# Editing a minibinder for glutamyl-tRNA amidotransferase

The target is glutamyl-tRNA amidotransferase from Clostridium, or possibly one domain of it.

Target sequence: MEEKLLIHKETLVRIQSRAMAIKFLSKDKQLTKEVEEILELIDKEIKANSMSLIEKIEHKMKETKLTNPEMNANLYILYRKLSDGKISETDASALFELYINTEPFDKKIY

Starting binder: SMLIPASTVYRLLRPNTRVAGLVGKDKKLQKLASEIDPDLLSVLIKNGKTKEAKKYKKEFDAAMAAN

Co-folded model of the target and the binder:
């Protein structure tokens, strides 16, 4: 089983945009060749990405179990709601993105 | 968010380092290559690939400096 890494699609799109700009401006065949390799790899992954939302949540739960207990707990609740059909995929996707982009809670409130 | 093979991320590192070495004195191309660099570093670091990030950053910076 090959290791998978989590990445935001917008990060791939930013890299793609910059590589396309380099390709447009390039006067060097070797430079063009290198950016074309970058573009091909990114395009292939965008087109081939088929991992379901529930699989993404489960993957992140496994990553955060020991390192970020608050995120892990929120993801577990989300996983259960999605698995039980108690939340739409659209709403679950929005919550997933919110949870993985939230800084760890710091209990300094008195 | 997407899950992609780690091998695909690692395969992106070498072409990007080669791009850094090919931009020469063209400041616009230098800027574009320098904007790709932190995105790849961020992916590696956020996924716990600290050794790979350090190696890539060192190679990228050396390639840019050689211009």
């Amino acid at each position: 089983m090959e290791e998978k890494l989590l990445i935001h699609k917008e990060t791939l799109v930013r890299i793609q945009s910059r590589a396309m700009a380099i390709k447009f401006l390039s006067k060097d065949k070797q430079l063009t060749k290198e950016v074309e390799e970058i573009l091909e790899l990114i395009d292939k992954e965008i087109k081939a990405n088929s991992m379901s939302l529930i699989e993404k949540i489960e993957h992140k739960m496994k990553e955060t179990k020991l390192t970020n207990p608050e995120m892990n707990a929120n993801l577990y609740i989300l996983y259960r709601k999605l698995s039980d059909g108690k939340i739409s995929e659209t709403d679950a996707s929005a919550l997933f993105e919110l949870y993985i982009n939230t800084e760890p809670f710091d209990k300094k409130i008195y | 968010s997407m899950l992609i093979p780690a091998s695909t991320v690692y395969r992106l590192l070498r072409p990007n380092t080669r791009v850094a070495g090919l931009v020469g004195k063209d400041k616009k191309l230098q800027k574009l290559a320098s904007e790709i660099d932190p995105d790849l570093l961020s992916v590696l670091i956020k996924n716990g690939k600290t050794k790979e990030a350090k190696k890539y950053k060192k190679e990228f910076d050396a390639a840019m400096a050689a211009n």

All structures and binding effects described here are inferred by computation, not observed in experiments.

Step 1. What happens when N is changed to H at position 16, in the binder's first helix? Prediction: binding is essentially unchanged. Asparagine only grazes the target's I38, and histidine does the same. The position seems too peripheral for this swap of polar side chains to matter. The starting design remains the running best.

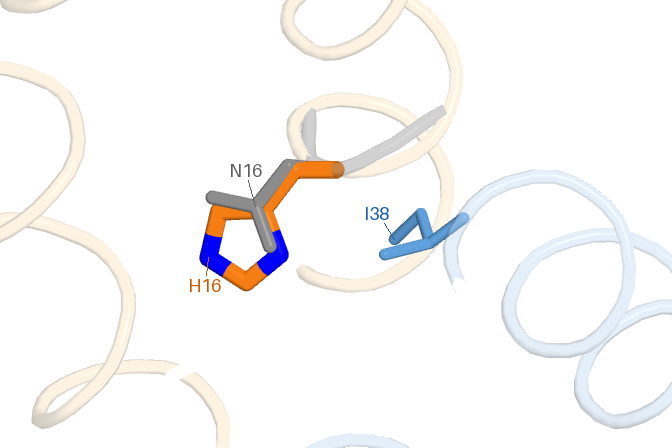
N to H at binder position 16 near target I38, with the old binder overlaid on the new pose, the old side chain in gray, the new one in orange and target residues in blue. Here and below, any dashes link polar atoms that lie close in one sampled model; only those that persist from model to model count as bonds in the text.

Step 2. How does the binder fare with D to A at position 39, in its second helix? Prediction: the edit stabilizes the complex. Aspartate lies against the target's T11 and I15 and forms a salt bridge with its R14, while alanine keeps only the I15 contact. Nearby, binder I36 gains a contact with target A19. A charged group pays a price for shedding water beside a hydrophobic residue such as I15, and that price may outweigh the salt bridge. Alanine also suits a helix better than aspartate does. The design with A39 becomes the running best.

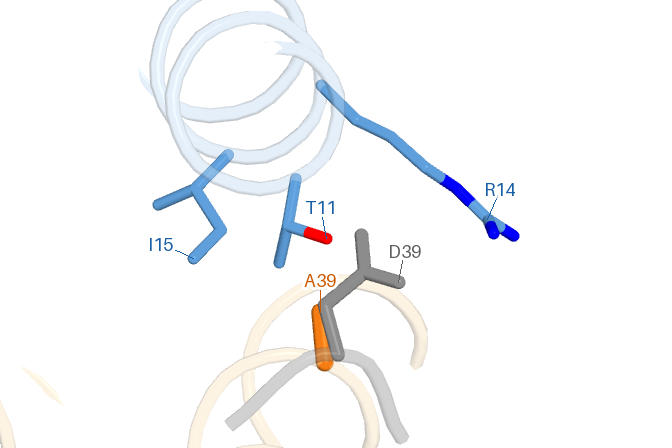
D to A at binder position 39, with target T11, R14 and I15.

Step 3. What does L to I at position 3, in the binder's short strand, do? Prediction: binding stays about the same. Leucine rests on the target's K4 and L6, whereas isoleucine keeps K4 and trades L6 for M51. One hydrophobic contact plausibly stands in for the other. The running best keeps L3.

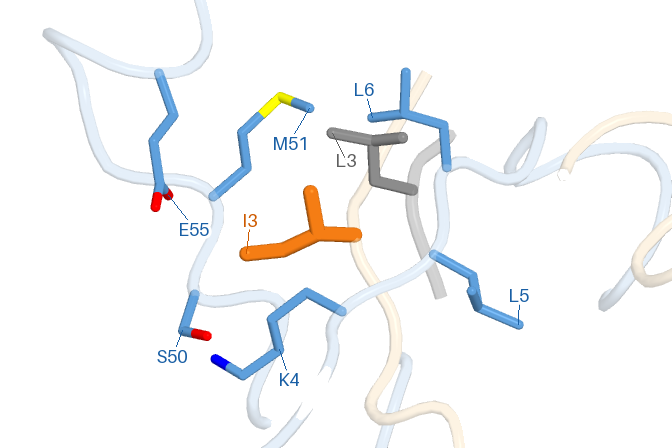
L to I at binder position 3, with target residues including K4, L6 and M51.

Step 4. What follows from S to K at position 7, near the start of the binder's first helix? Prediction: binding is reduced. Serine makes a hydrogen bond to the target's E2. Lysine might seem a natural partner for a glutamate, but it only brushes E2 and forms no salt bridge. A short, well-placed hydroxyl apparently serves better here than a charge on a long, flexible arm. S7 stays.

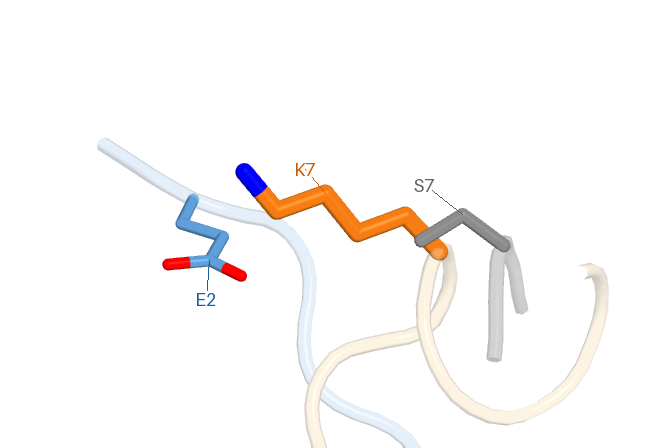
S to K at binder position 7, with target E2.

Step 5. How does the complex respond to L to V at position 44, in the binder's second helix? Prediction: the edit destabilizes it. Leucine makes only glancing contact with the target's L5, and valine has no consistent contact with the target. So small a difference hardly explains the result. The cost may lie within the binder, since valine is smaller and less comfortable in a helix. The running best retains L44.

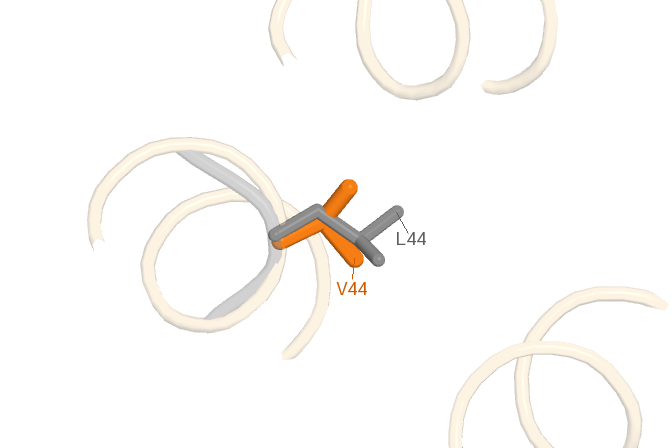
L to V at binder position 44, with the old binder overlaid on the new pose and no target residue near enough to draw.

Step 6. What comes of N to H at position 47, also in the binder's second helix? Prediction: there is no appreciable change in binding. Asparagine sits against the target's L5 and makes a hydrogen bond to the backbone of its L6. Histidine preserves both interactions and adds some packing against L6. The shared hydrogen bond may be why the two are interchangeable. The edit is not carried forward.

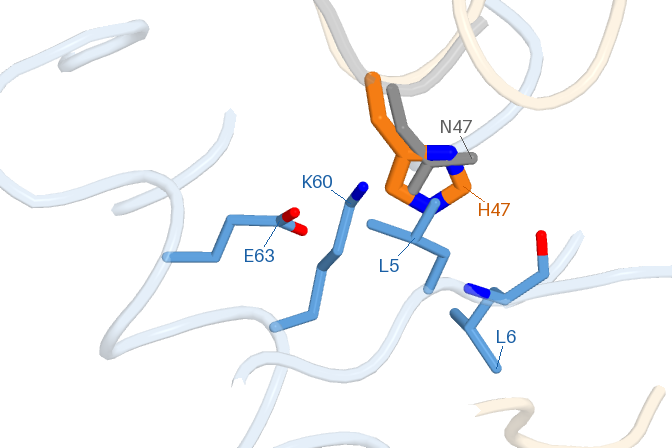
N to H at binder position 47, with the old binder overlaid on the new pose and target residues including L5 and L6.

Step 7. What is the effect of I to N at position 4, in the binder's strand? Prediction: binding is greatly reduced. Isoleucine pairs its backbone with the target's L5 and settles its side chain among target L5, I7, L12 and E45. Asparagine loses all of this and touches the target's K4 and L6 instead. The disruption spreads along the strand: binder M2 loses its backbone hydrogen bond with target I7, and binder S1 its hydrogen bond to target H8. A polar amide is probably a poor fit for this largely hydrophobic site, and without an anchor there the strand pairing appears to come apart. I4 stays.

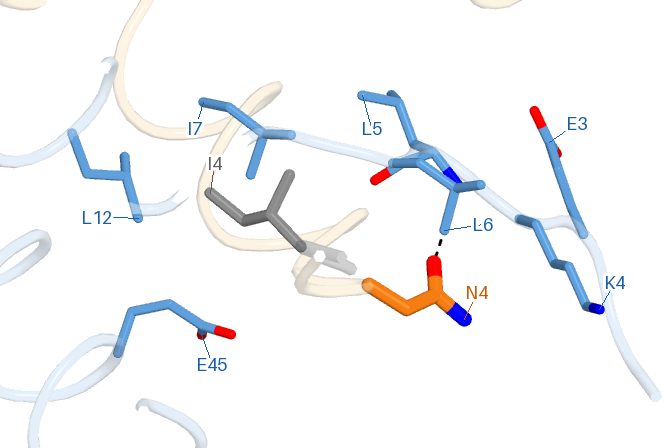
I to N at binder position 4, with target residues including K4, L5, L6, I7, L12 and E45.

Step 8. How does L to M at position 29, in the binder's second helix, turn out? Prediction: the complex is destabilized. Leucine contacts the target's I22 and L25, while methionine keeps L25 and exchanges I22 for L31. Both side chains are hydrophobic and both find hydrophobic partners, so the contacts offer no clear reason for the difference. The running best keeps L29.

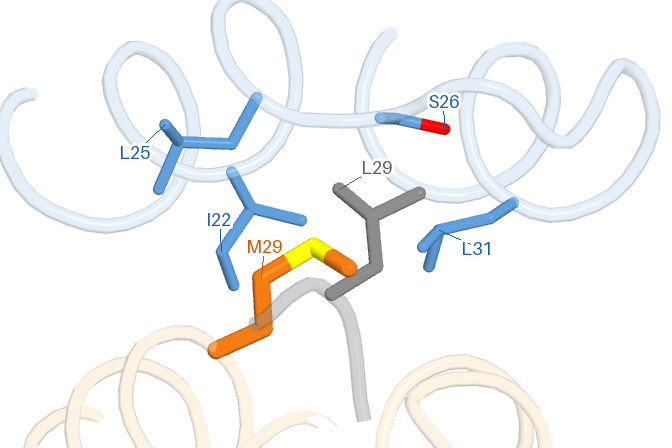
L to M at binder position 29, with target I22, L25, S26 and L31.

Step 9. What happens with P to V at position 5, where the binder's strand meets its first helix? Prediction: binding is reduced. Proline touches the target's K4 and E45, but valine reaches only K4. The strand pairing also shifts. Binder M2 now makes its backbone hydrogen bond with target K9 instead of I7 and loses contact with target L12 and N49, while binder I4 gains a backbone bond with target I7. Proline's rigid ring may help hold the strand in register. P5 stays.

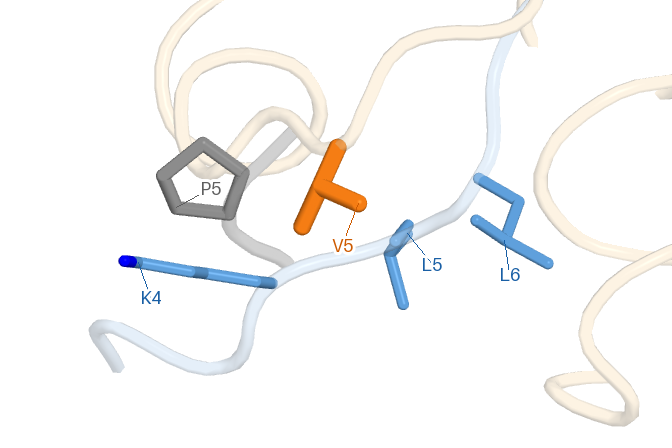
P to V at binder position 5, with the old binder overlaid on the new pose and target K4, L5 and L6.

Step 10. What does P to I at position 15, in the middle of the binder's first helix, do? Prediction: binding is improved. Proline lies against the target's E37 and I38, and isoleucine keeps both while extending to E34. Binder R11 also gains a salt bridge with target E37, although binder T8 loses its hydrogen bond and packing with target E45. Isoleucine offers more hydrophobic surface and restores the backbone NH that proline lacks, so better packing and a more regular helix could both contribute. The design with A39 and I15 becomes the running best.

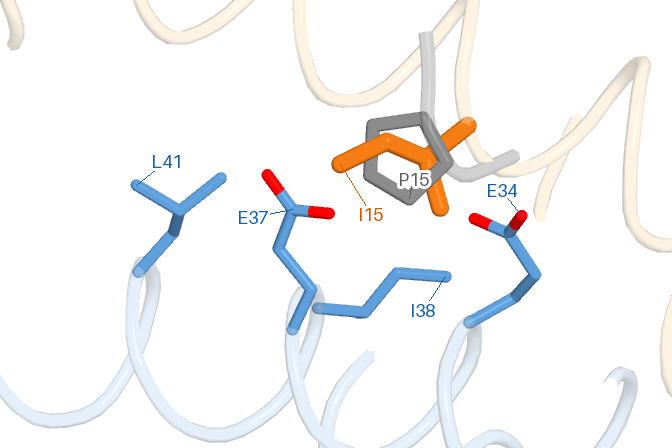
P to I at binder position 15, with target E34, E37, I38 and L41.

Step 11. How does the binder fare with L to Q at position 29? Prediction: binding is about level with the running best. Glutamine keeps leucine's contact with the target's L25 and gives up I22. Elsewhere, binder V19 picks up target V35 and binder V23 picks up target L31, which may compensate. Methionine in step 8 also lost I22, so that loss alone cannot explain its lower predicted binding, though the two edits are made on different designs. L29 is retained.

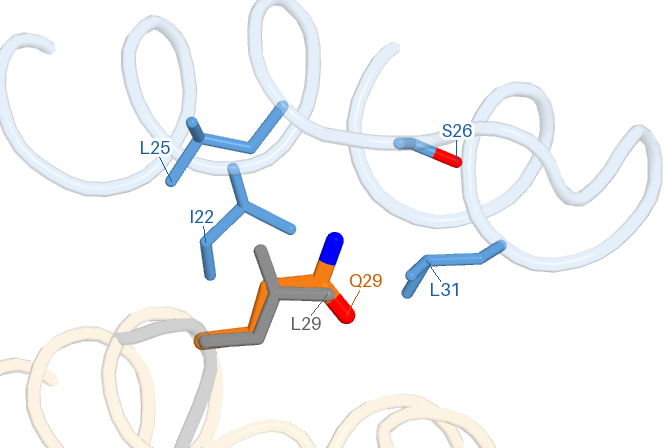
L to Q at binder position 29, with target I22, L25, S26 and L31.

Step 12. What follows from I to V at position 4 of the binder? Prediction: binding is effectively unchanged. Valine no longer nestles against the target's L5, but it keeps the backbone hydrogen bond to that residue and the contacts with target I7 and E45. Set beside asparagine in step 7, this suggests that a hydrophobic, beta-branched side chain suited to a strand matters more than its exact size. The running best keeps I4.

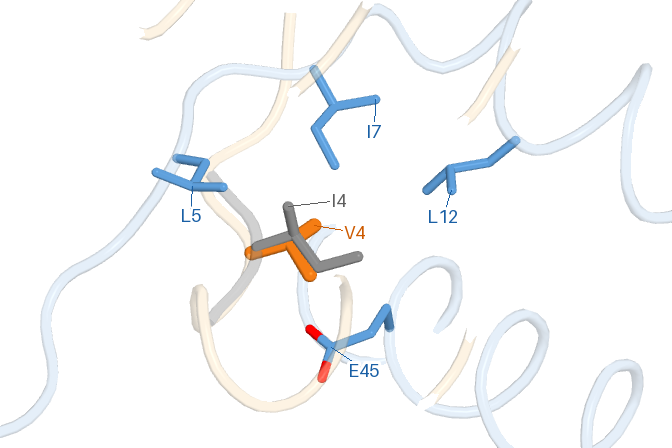
I to V at binder position 4, with target L5, I7, L12 and E45.

Step 13. What comes of A to G at position 6, at the start of the binder's first helix? Prediction: the complex is about as stable as before. Removing the methyl group costs the packing against the target's E3 and L5, but the backbone hydrogen bond with E3 survives. That bond needs no side chain and may be the position's main contribution. The edit is not kept.

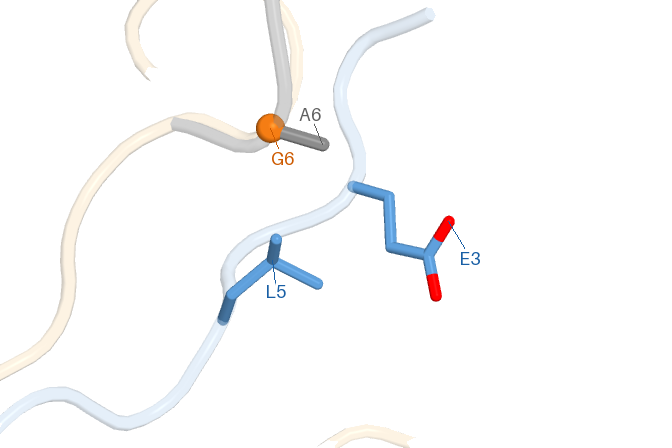
A to G at binder position 6, with target E3 and L5.

Step 14. What is the effect of L to E at position 3 of the binder? Prediction: binding holds steady. Glutamate still lies along the target's K4, without forming a salt bridge, and loses leucine's contact with target L6. Neighboring side chains in a strand point in opposite directions, so position 3 probably faces away from the hydrophobic site that holds binder I4. That would fit its tolerance of both isoleucine and glutamate. L3 stays.

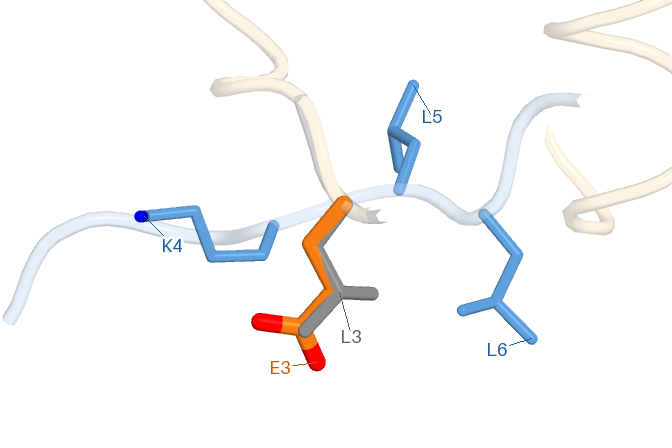
L to E at binder position 3, with target K4, L5 and L6.

Step 15. How does E to D at position 35, in the binder's second helix, turn out? Prediction: it makes no real difference to binding. Both acids form a salt bridge with the target's R18, whose long, flexible side chain can presumably accommodate the shorter partner. The running best retains E35.

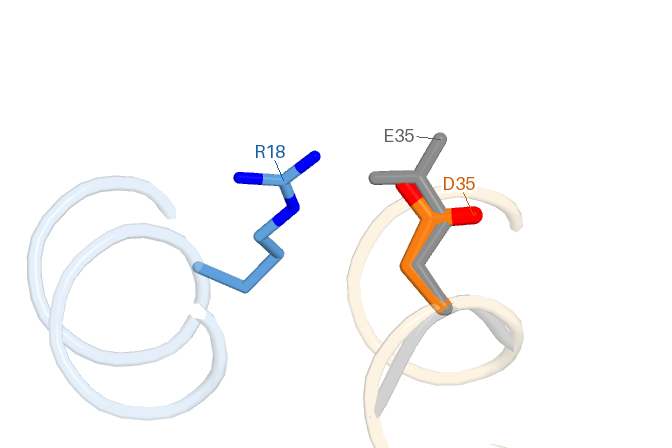
E to D at binder position 35, with target R18.

Step 16. What happens with M to I at position 2, in the binder's strand? Prediction: binding is much the same. Isoleucine keeps methionine's backbone hydrogen bond with the target's I7 and its contacts with target I7, L12 and N49, while losing K9 and E45. The strand pairing and hydrophobic packing that survive seem to be enough. M2 stays.

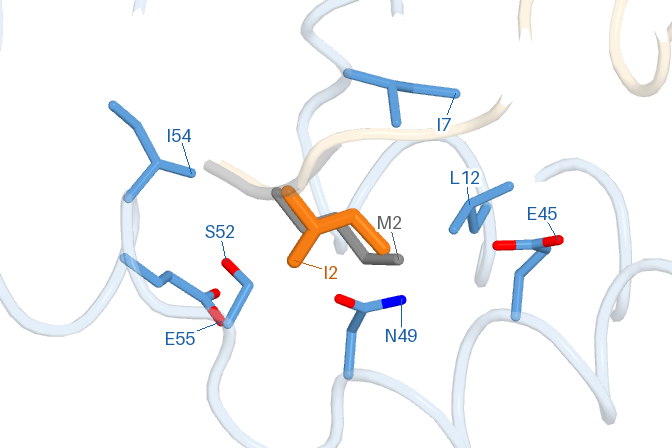
M to I at binder position 2, with the old binder overlaid on the new pose and target residues including I7, L12, E45 and N49.

The best design overall is the one from step 10, which carries D to A at position 39 and P to I at position 15. It is predicted to bind far better than the starting design, and its interface is modelled with confidence.

Final binder: SMLIPASTVYRLLRINTRVAGLVGKDKKLQKLASEIDPALLSVLIKNGKTKEAKKYKKEFDAAMAAN

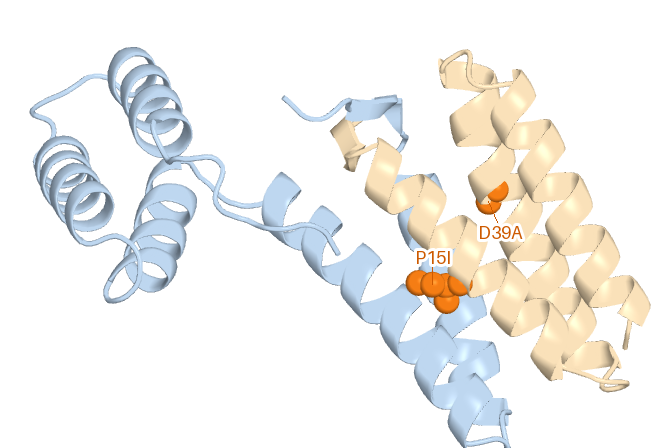
The whole final complex, with the target in pale blue, the binder in pale orange and the side chains that differ from the start as orange spheres.

What does this target want from a binder? The predictions favor a short strand paired with the target's own, with backbone hydrogen bonds from binder positions 2, 4 and 6 to target I7, L5 and E3. Position 4 is the most sensitive site tested and calls for a hydrophobic, beta-branched residue, I or V. Position 2 accepts M or I, and position 3 tolerates even a charge. Proline is favored at position 5, followed by serine at position 7 to reach target E2.

Along the helices, the predictions favor nonpolar side chains facing the target's hydrophobic surface: isoleucine at binder position 15 against target I38, and alanine at position 39 against target I15. Binder L12, V19, L22, L32, I36, L40 and V43 complete this surface in the model, though none is tested by an edit. Polar contacts accompany it. Either E or D at position 35 pairs with target R18, either N or H at position 47 bonds to the backbone of target L6, and binder R11 and R18 meet the acidic patch at target E34 and E37.

The predictions argue most strongly against asparagine at binder position 4. They also disfavor valine at 5 or 44, lysine at 7, proline at 15, methionine at 29 and aspartate at 39, despite the salt bridge that this aspartate makes.